Student: What about the lysine at the very end of this target, a Rap1a immunity protein domain-containing protein from Rhodobacterales? The target sequence is: MAVTGLAICPQVSLAEGFTGKDFSAWPVESQDSFIQTSVTMAGVVLTQLQPEKSTCIDKWYIGEGRRAERDAYIRETIIAYSNFHPSGTLLAILVEACGSLK

Our starting nanobody, numbered sequentially rather than by an antibody scheme, is: QVQLQESGGGSVQAGGSLRLSCVASGSNFIIIYADWYRQAPGKQRELVAGISGRGRTNYGDFVKGRFTISRDNAKNTVYLQMDSLKPEDTAVYYCAALVMREGYGPTEYWGHGTQVTVSS

Predicted starting complex, target first:
């Protein structure tokens, strides 16, 4: 049974098994790839919907040479929120940096 | 699962104040971002204010400093202090929140709305 991985019981949906704990067990290169791809995808999607938020994310993530600092912060936060979905944690980080993305 | 419930609405004369509350209840969740929206009869729903988990705020242009959004994370409550109310502020006010629950991806929840009526 299954349940619920990542955090749950029975009724599962989504990547509900995928958590910060799962992420923390990945090789560092996989962690880096997840972070970069997820931030990039958020920026790409927002170019069509909210271009100013896409610009904010680009500036926050790679502006002024801060990419390594941002990667470390995102990684640490995902690992600290070990029972939560890493995409949700990453979204919370982007919303804190750039405001609502909807 | 999470439920949102608004309160604090009612009738007030122009120039008055009201404080709306939105209480989130459920188990093991975090509010990533919360918003207040409003909708007057015959009009489109519009953003009033929003607040992130760490307190970053934004406001609709019509607010012009009259409203303040805040949150108390210990109580899972989001507030909208509305001052200098005008008849044009009459609407149903809705709380919405993007919520992260253990083991699940982010989900948006909405309250049922609370009526605010401002008489001239």
């Amino acid at each position: 049974m299954a349940v619920t991985g990542l955090a749950i019981c029975p009724q599962v949906s989504l990547a509900e098994g995928f958590t910060g704990k799962d992420f923390s067990a990945w090789p560092v290169e996989s962690q880096d790839s997840f972070i970069q791809t997820s931030v990039t995808m958020a920026g790409v999607v927002l170019t069509q919907l909210q271009p100013e938020k896409s610009t904010c994310i680009d500036k926050w993530y790679i502006g002024e040479g801060r990419r390594a600092e941002r990667d470390a912060y995102i990684r640490e936060t995902i690992i600290a929120y070990s029972n939560f979905h890493p995409s949700g944690t990453l979204l919370a980080i982007l919303v804190e940096a750039c405001g609502s993305l909807k | 699962q999470v439920q949102l419930q608004e309160s604090g609405g009612g009738s007030v004369q122009a120039g008055g104040s009201l404080r709306l509350s939105c209480v989130a209840s459920g188990s093991n969740f975090i509010i990533i971002y919360a918003d207040w929206y409003r909708q007057a009869p015959g009009k489109q729903r519009e953003l009033v204010a929003g607040i992130s988990g760490r307190g970053r705020t934004n406001y609709g242009d019509f607010v012009k400093g009259r409203f303040t959004i805040s949150r108390d994370n210990a109580k899972n409550t989001v507030y909208l202090q509305m001052d200098s109310l005008k008849p044009e502020d009459t609407a149903v006010y809705y709380c919405a929140a993007l919520v992260m629950r253990e083991g699940y991806g982010p989900t948006e929840y909405w309250g049922h709305g609370t009526q605010v009526t401002v008489s001239s």

Tutor: That lysine, K102, forms salt bridges with the nanobody's D35 and E108. Nearby, a target helix offers A92, V95 and E96, and a loop presents N83 and F84. All structures and binding effects here are computed estimates, awaiting experimental confirmation.

Student: What do S52->T and R101->E do to the nanobody?

Tutor: They are predicted to improve binding, and this mutant becomes the incumbent. In CDR2, T52 keeps serine's hydrogen bond to target E96 and adds packing against V95 and G99, plausibly through its extra methyl. Position 101 only grazes target F84 either way.

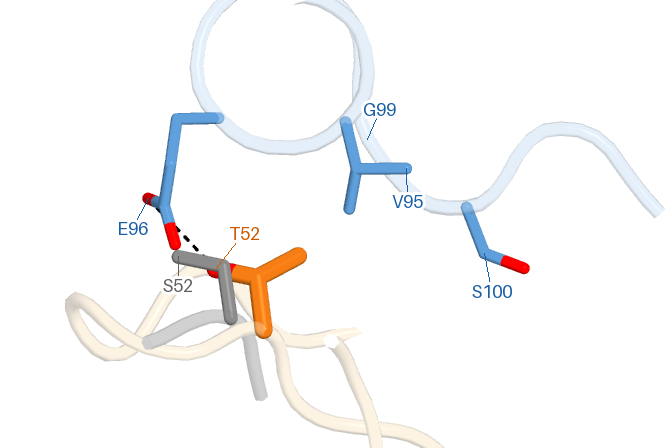
S52->T near target V95, E96, G99 and S100, with the old side chain gray, the new orange and the target blue. Only one of the repeated predictions is pictured each time, with dashes for its possible hydrogen bonds; some don't hold up in repeat predictions, and the text doesn't count them.

Student: And Y104->R, in CDR3?

Tutor: Predicted binding is about unchanged, so the incumbent stays. Tyrosine rests against target S13, while arginine merely brushes H85, suggesting that the S13 contact is dispensable.

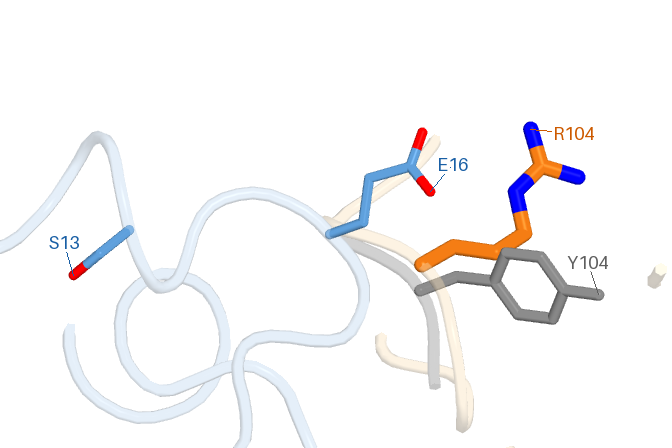
Y104->R with target S13 and E16.

Student: How about I32->L with R56->K?

Tutor: The modelled interface deteriorates, and both are dropped. In CDR1, L32 keeps target A92 but loses V95. K56 retains the hydrogen bond to target A97's backbone but loses arginine's packing on C98 and G99. Either loss could matter.

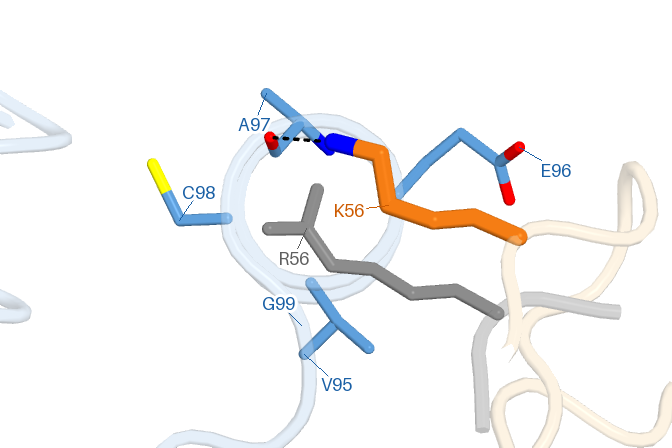
R56->K beside target V95 through G99.

Student: What of I32->V, Y33->F, G53->A and G103->R together?

Tutor: This mutant is far less likely to bind, by the model, and is discarded. The original residues touch target A92, V95 and K102, and both glycines make backbone hydrogen bonds, to E96 and N83. No reliable pose emerges, so I cannot single out a cause.

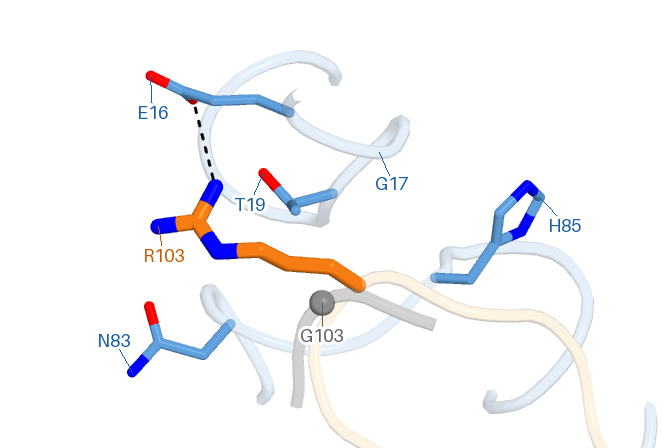
G103->R with target E16, G17, T19, N83 and H85.

Student: Suppose we take R54->K and E101->R?

Tutor: They are predicted to be tolerated, without displacing the incumbent. K54 preserves the packing and backbone hydrogen bond with target E96. Restoring R101 costs nothing apparent, hinting that T52 drives the earlier gain.

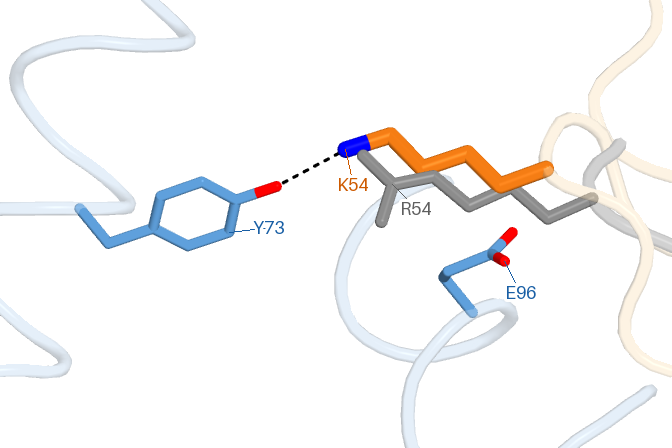
R54->K with target Y73 and E96.

Student: And I32->L alone?

Tutor: It is predicted to weaken binding, so I32 stays. Leucine again loses target V95, and a new hydrogen bond from binder R54 to target Y73 does not compensate. Isoleucine branches closer to the backbone, which probably fits this helix surface better.

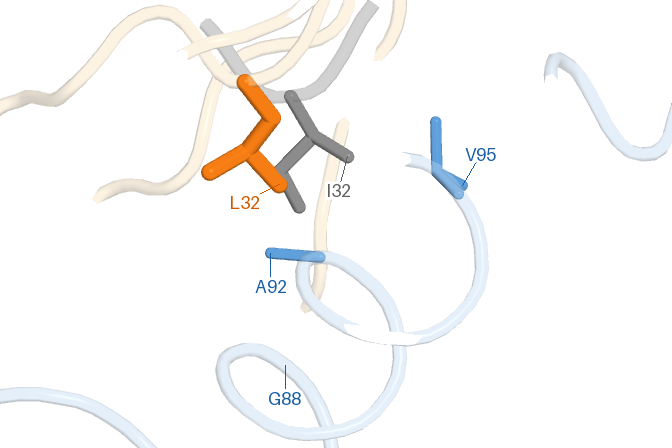
I32->L with target G88, A92 and V95.

Student: What about R56->K with Y104->F?

Tutor: The model finds little difference, and neither is kept. F104 trades target S13 for glancing contact with L14 and H85. K56 again holds A97's backbone without packing on C98 and G99, so that packing seems less important than I32's.

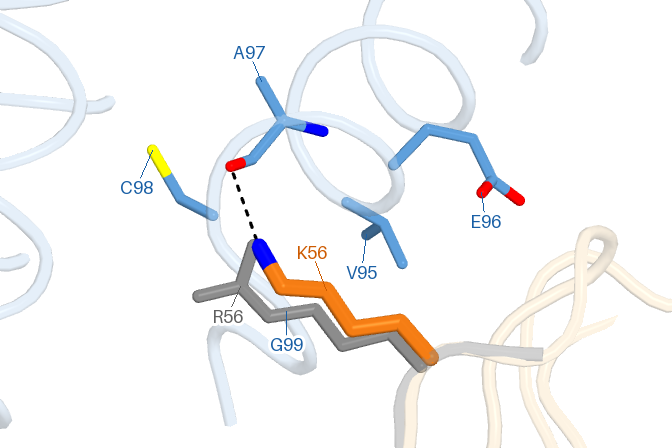
R56->K alongside target V95, E96, A97, C98 and G99.

Student: And R56->V with P106->N?

Tutor: The pair is predicted to be severely damaging and is rejected. There is no dependable pose to inspect. Valine's side chain cannot donate R56's hydrogen bond, and polar asparagine may poorly replace proline against target G88 and L91, but both explanations are conjecture.

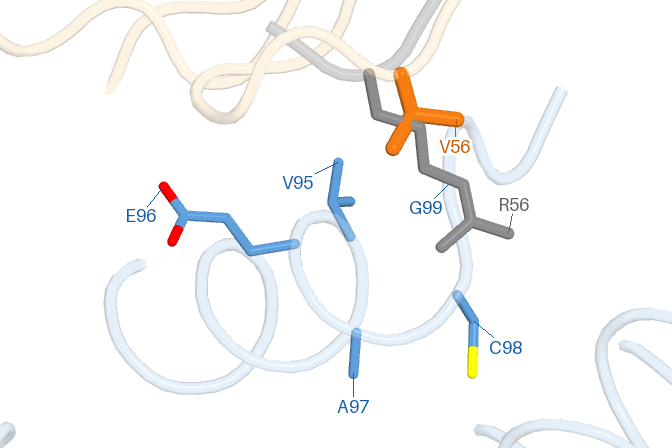
R56->V near target V95 through G99.

Student: What happens with Y33->E?

Tutor: It is predicted to strengthen binding, giving a new incumbent. Tyrosine lies against target V95 and K102; glutamate forms a salt bridge with K102 and a hydrogen bond to S100. The binder's Y37 loses its hydrogen bond to K102, while R56 gains one to E96's backbone. An acid appears to suit this polar corner.

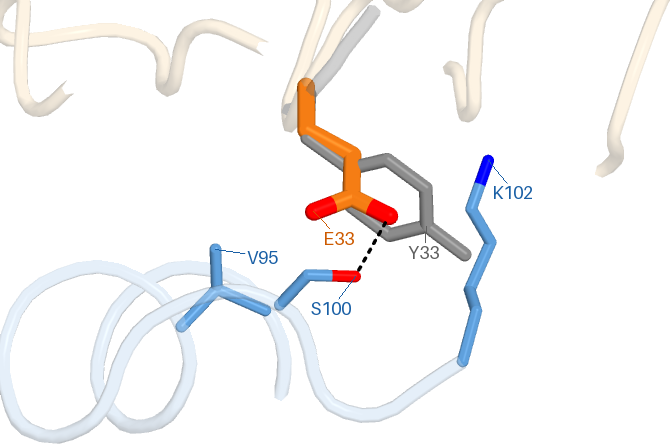
Y33->E with target V95, S100 and K102.

Student: And E108->W?

Tutor: Predicted binding holds steady, and E108 remains. Its salt bridge to target K102 gives way to tryptophan packing. With binder E33 and D35 nearby, the lysine may already have enough acidic partners.

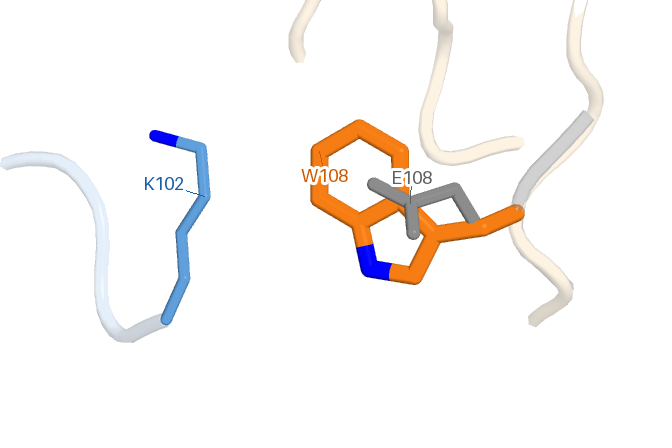
E108->W beside target K102.

Student: How does R54->K fare with P106->V?

Tutor: The modelled interface improves, and both carry forward. K54 reproduces arginine's contacts with target Y73 and E96. V106 keeps target L91 but loses G88, and binder L98 also leaves L91. K54's earlier neutral showing points tentatively to valine, but these contacts do not explain the gain.

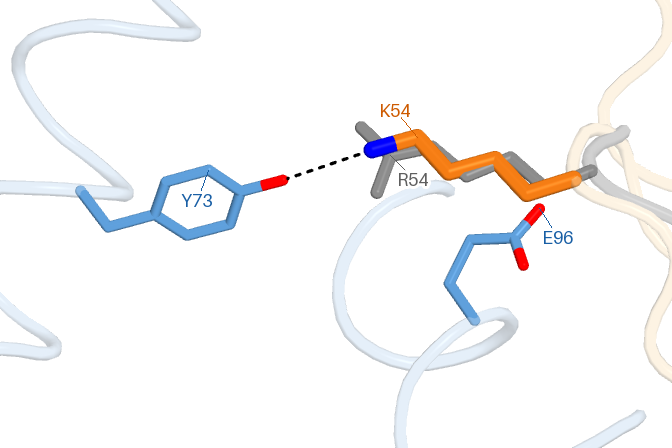
R54->K next to target Y73 and E96.

Student: What about T107->N?

Tutor: It is predicted to be neutral, leaving the incumbent in place. Neither side chain steadily touches the target, although binder E33 picks up packing on target V95.

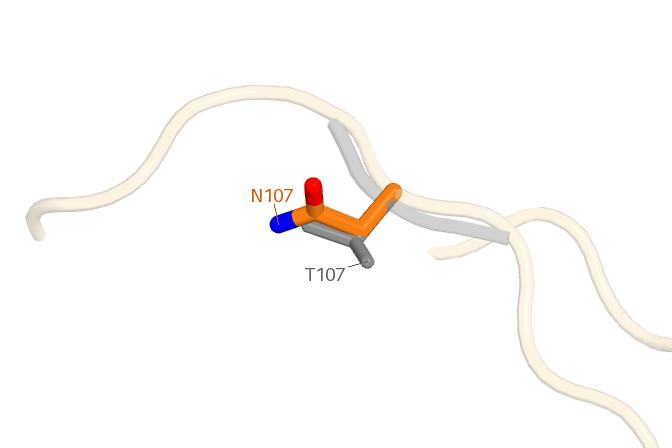
T107->N, with no target residue close enough to draw.

Student: And T52->A with E101->Q?

Tutor: They are predicted to impair binding and are set aside. Alanine touches target E96 but loses the hydrogen bond to it and the packing on V95. Position 101 still only skims target F84, so losing threonine's hydroxyl and methyl is the likelier cause.

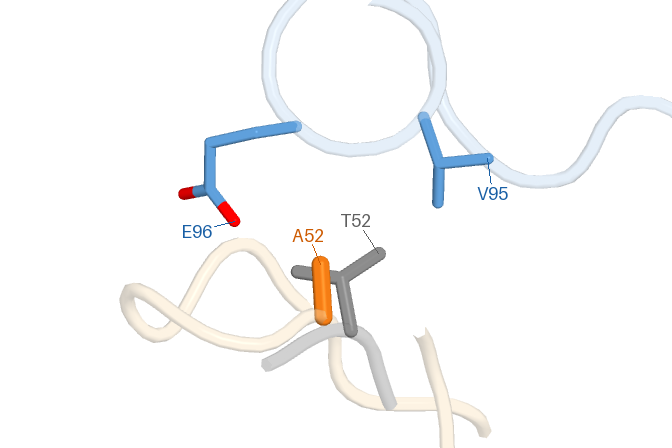
T52->A with target V95 and E96.

Student: What about I30->Y, G103->Y, Y104->E and E108->W?

Tutor: The combination is predicted to be advantageous and becomes the incumbent. G103 by now only brushes the target, whereas Y103 packs against N83, hydrogen-bonds to it and restores their backbone pairing. Y30 loosens contact with target Y81 and F84, E104 stays peripheral, and W108 again swaps a salt bridge for packing. Binder E33 and V106 lose packing on K102 and L91, respectively. Y103 is a plausible contributor, though nothing isolates it.

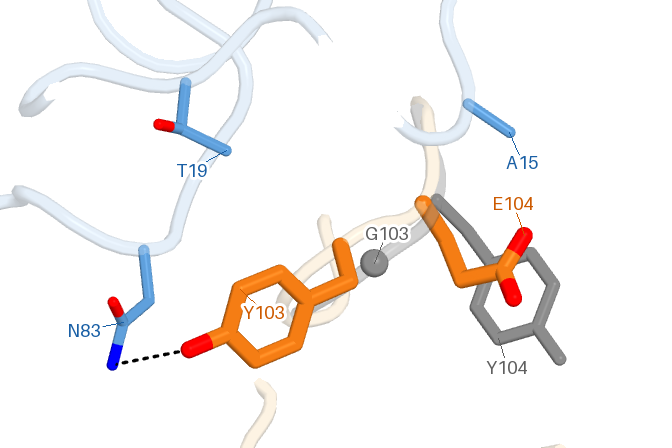
G103->Y and Y104->E with target A15, T19 and N83.

Student: And the binder's E102->F?

Tutor: The prediction hardly moves, so glutamate stays. Both side chains pack against target N83 and F84, suggesting that charge matters little here. Binder Y30's added packing on F84 brings no evident benefit.

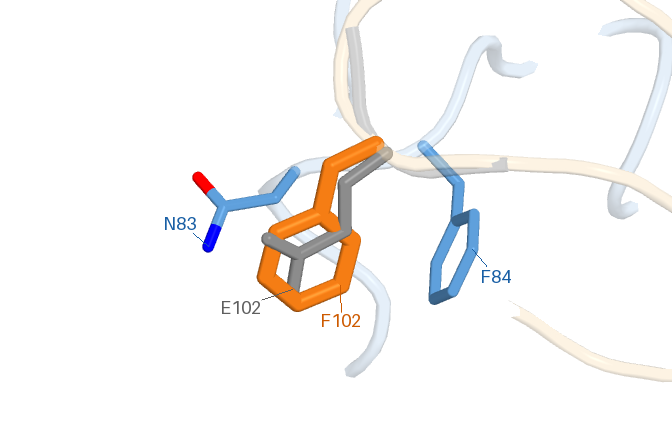
E102->F with target N83 and F84.

Student: What of G53->Q, K54->R, R56->L and Y103->L?

Tutor: They are predicted to weaken binding drastically, and the incumbent stands. No trustworthy pose remains. The replaced residues hydrogen-bond to target Y73, N83, E96 and A97. Arginine has already served at 54, so the other substitutions are likelier culprits.

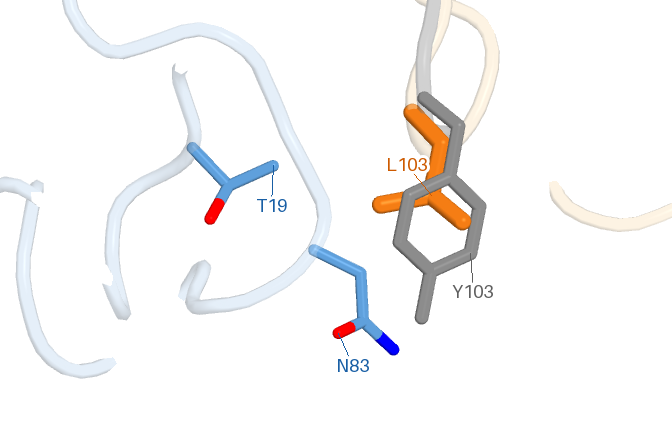
Y103->L, laid onto the earlier design's pose, with target T19 and N83.

Student: Which design is best overall?

Tutor: The mutant carrying Y30, E33, T52, K54, E101, Y103, E104, V106 and W108. It has a confidently modelled interface and is predicted to bind far better than the start. Its sequence is: QVQLQESGGGSVQAGGSLRLSCVASGSNFYIIEADWYRQAPGKQRELVAGITGKGRTNYGDFVKGRFTISRDNAKNTVYLQMDSLKPEDTAVYYCAALVMEEYEGVTWYWGHGTQVTVSS

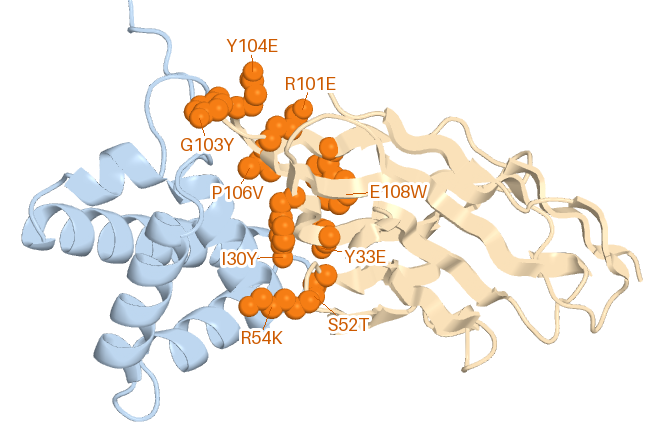
The final complex, with the target pale blue, the binder pale orange and side chains differing from the start as orange spheres.

Student: So what does this target want from a binder?

Tutor: The predictions favor acids at binder positions 33 and 35, facing target S100 and K102. Along the target helix, they favor I32 against A92 and V95, T52 to combine packing with a hydrogen bond to E96, and long, basic side chains at 54 and 56. Binder M100 covers target Y81, F84, G88 and T89, though it is never varied, and the best design has Y103 gripping N83 and valine at 106. Binder positions 101, 102, 104, 107 and 108 look permissive.

Avoid leucine at 32 and probably alanine at 52. Be wary of replacing G53 or putting an aliphatic residue at 56: every such mutant loses its predicted pose, although always alongside other substitutions.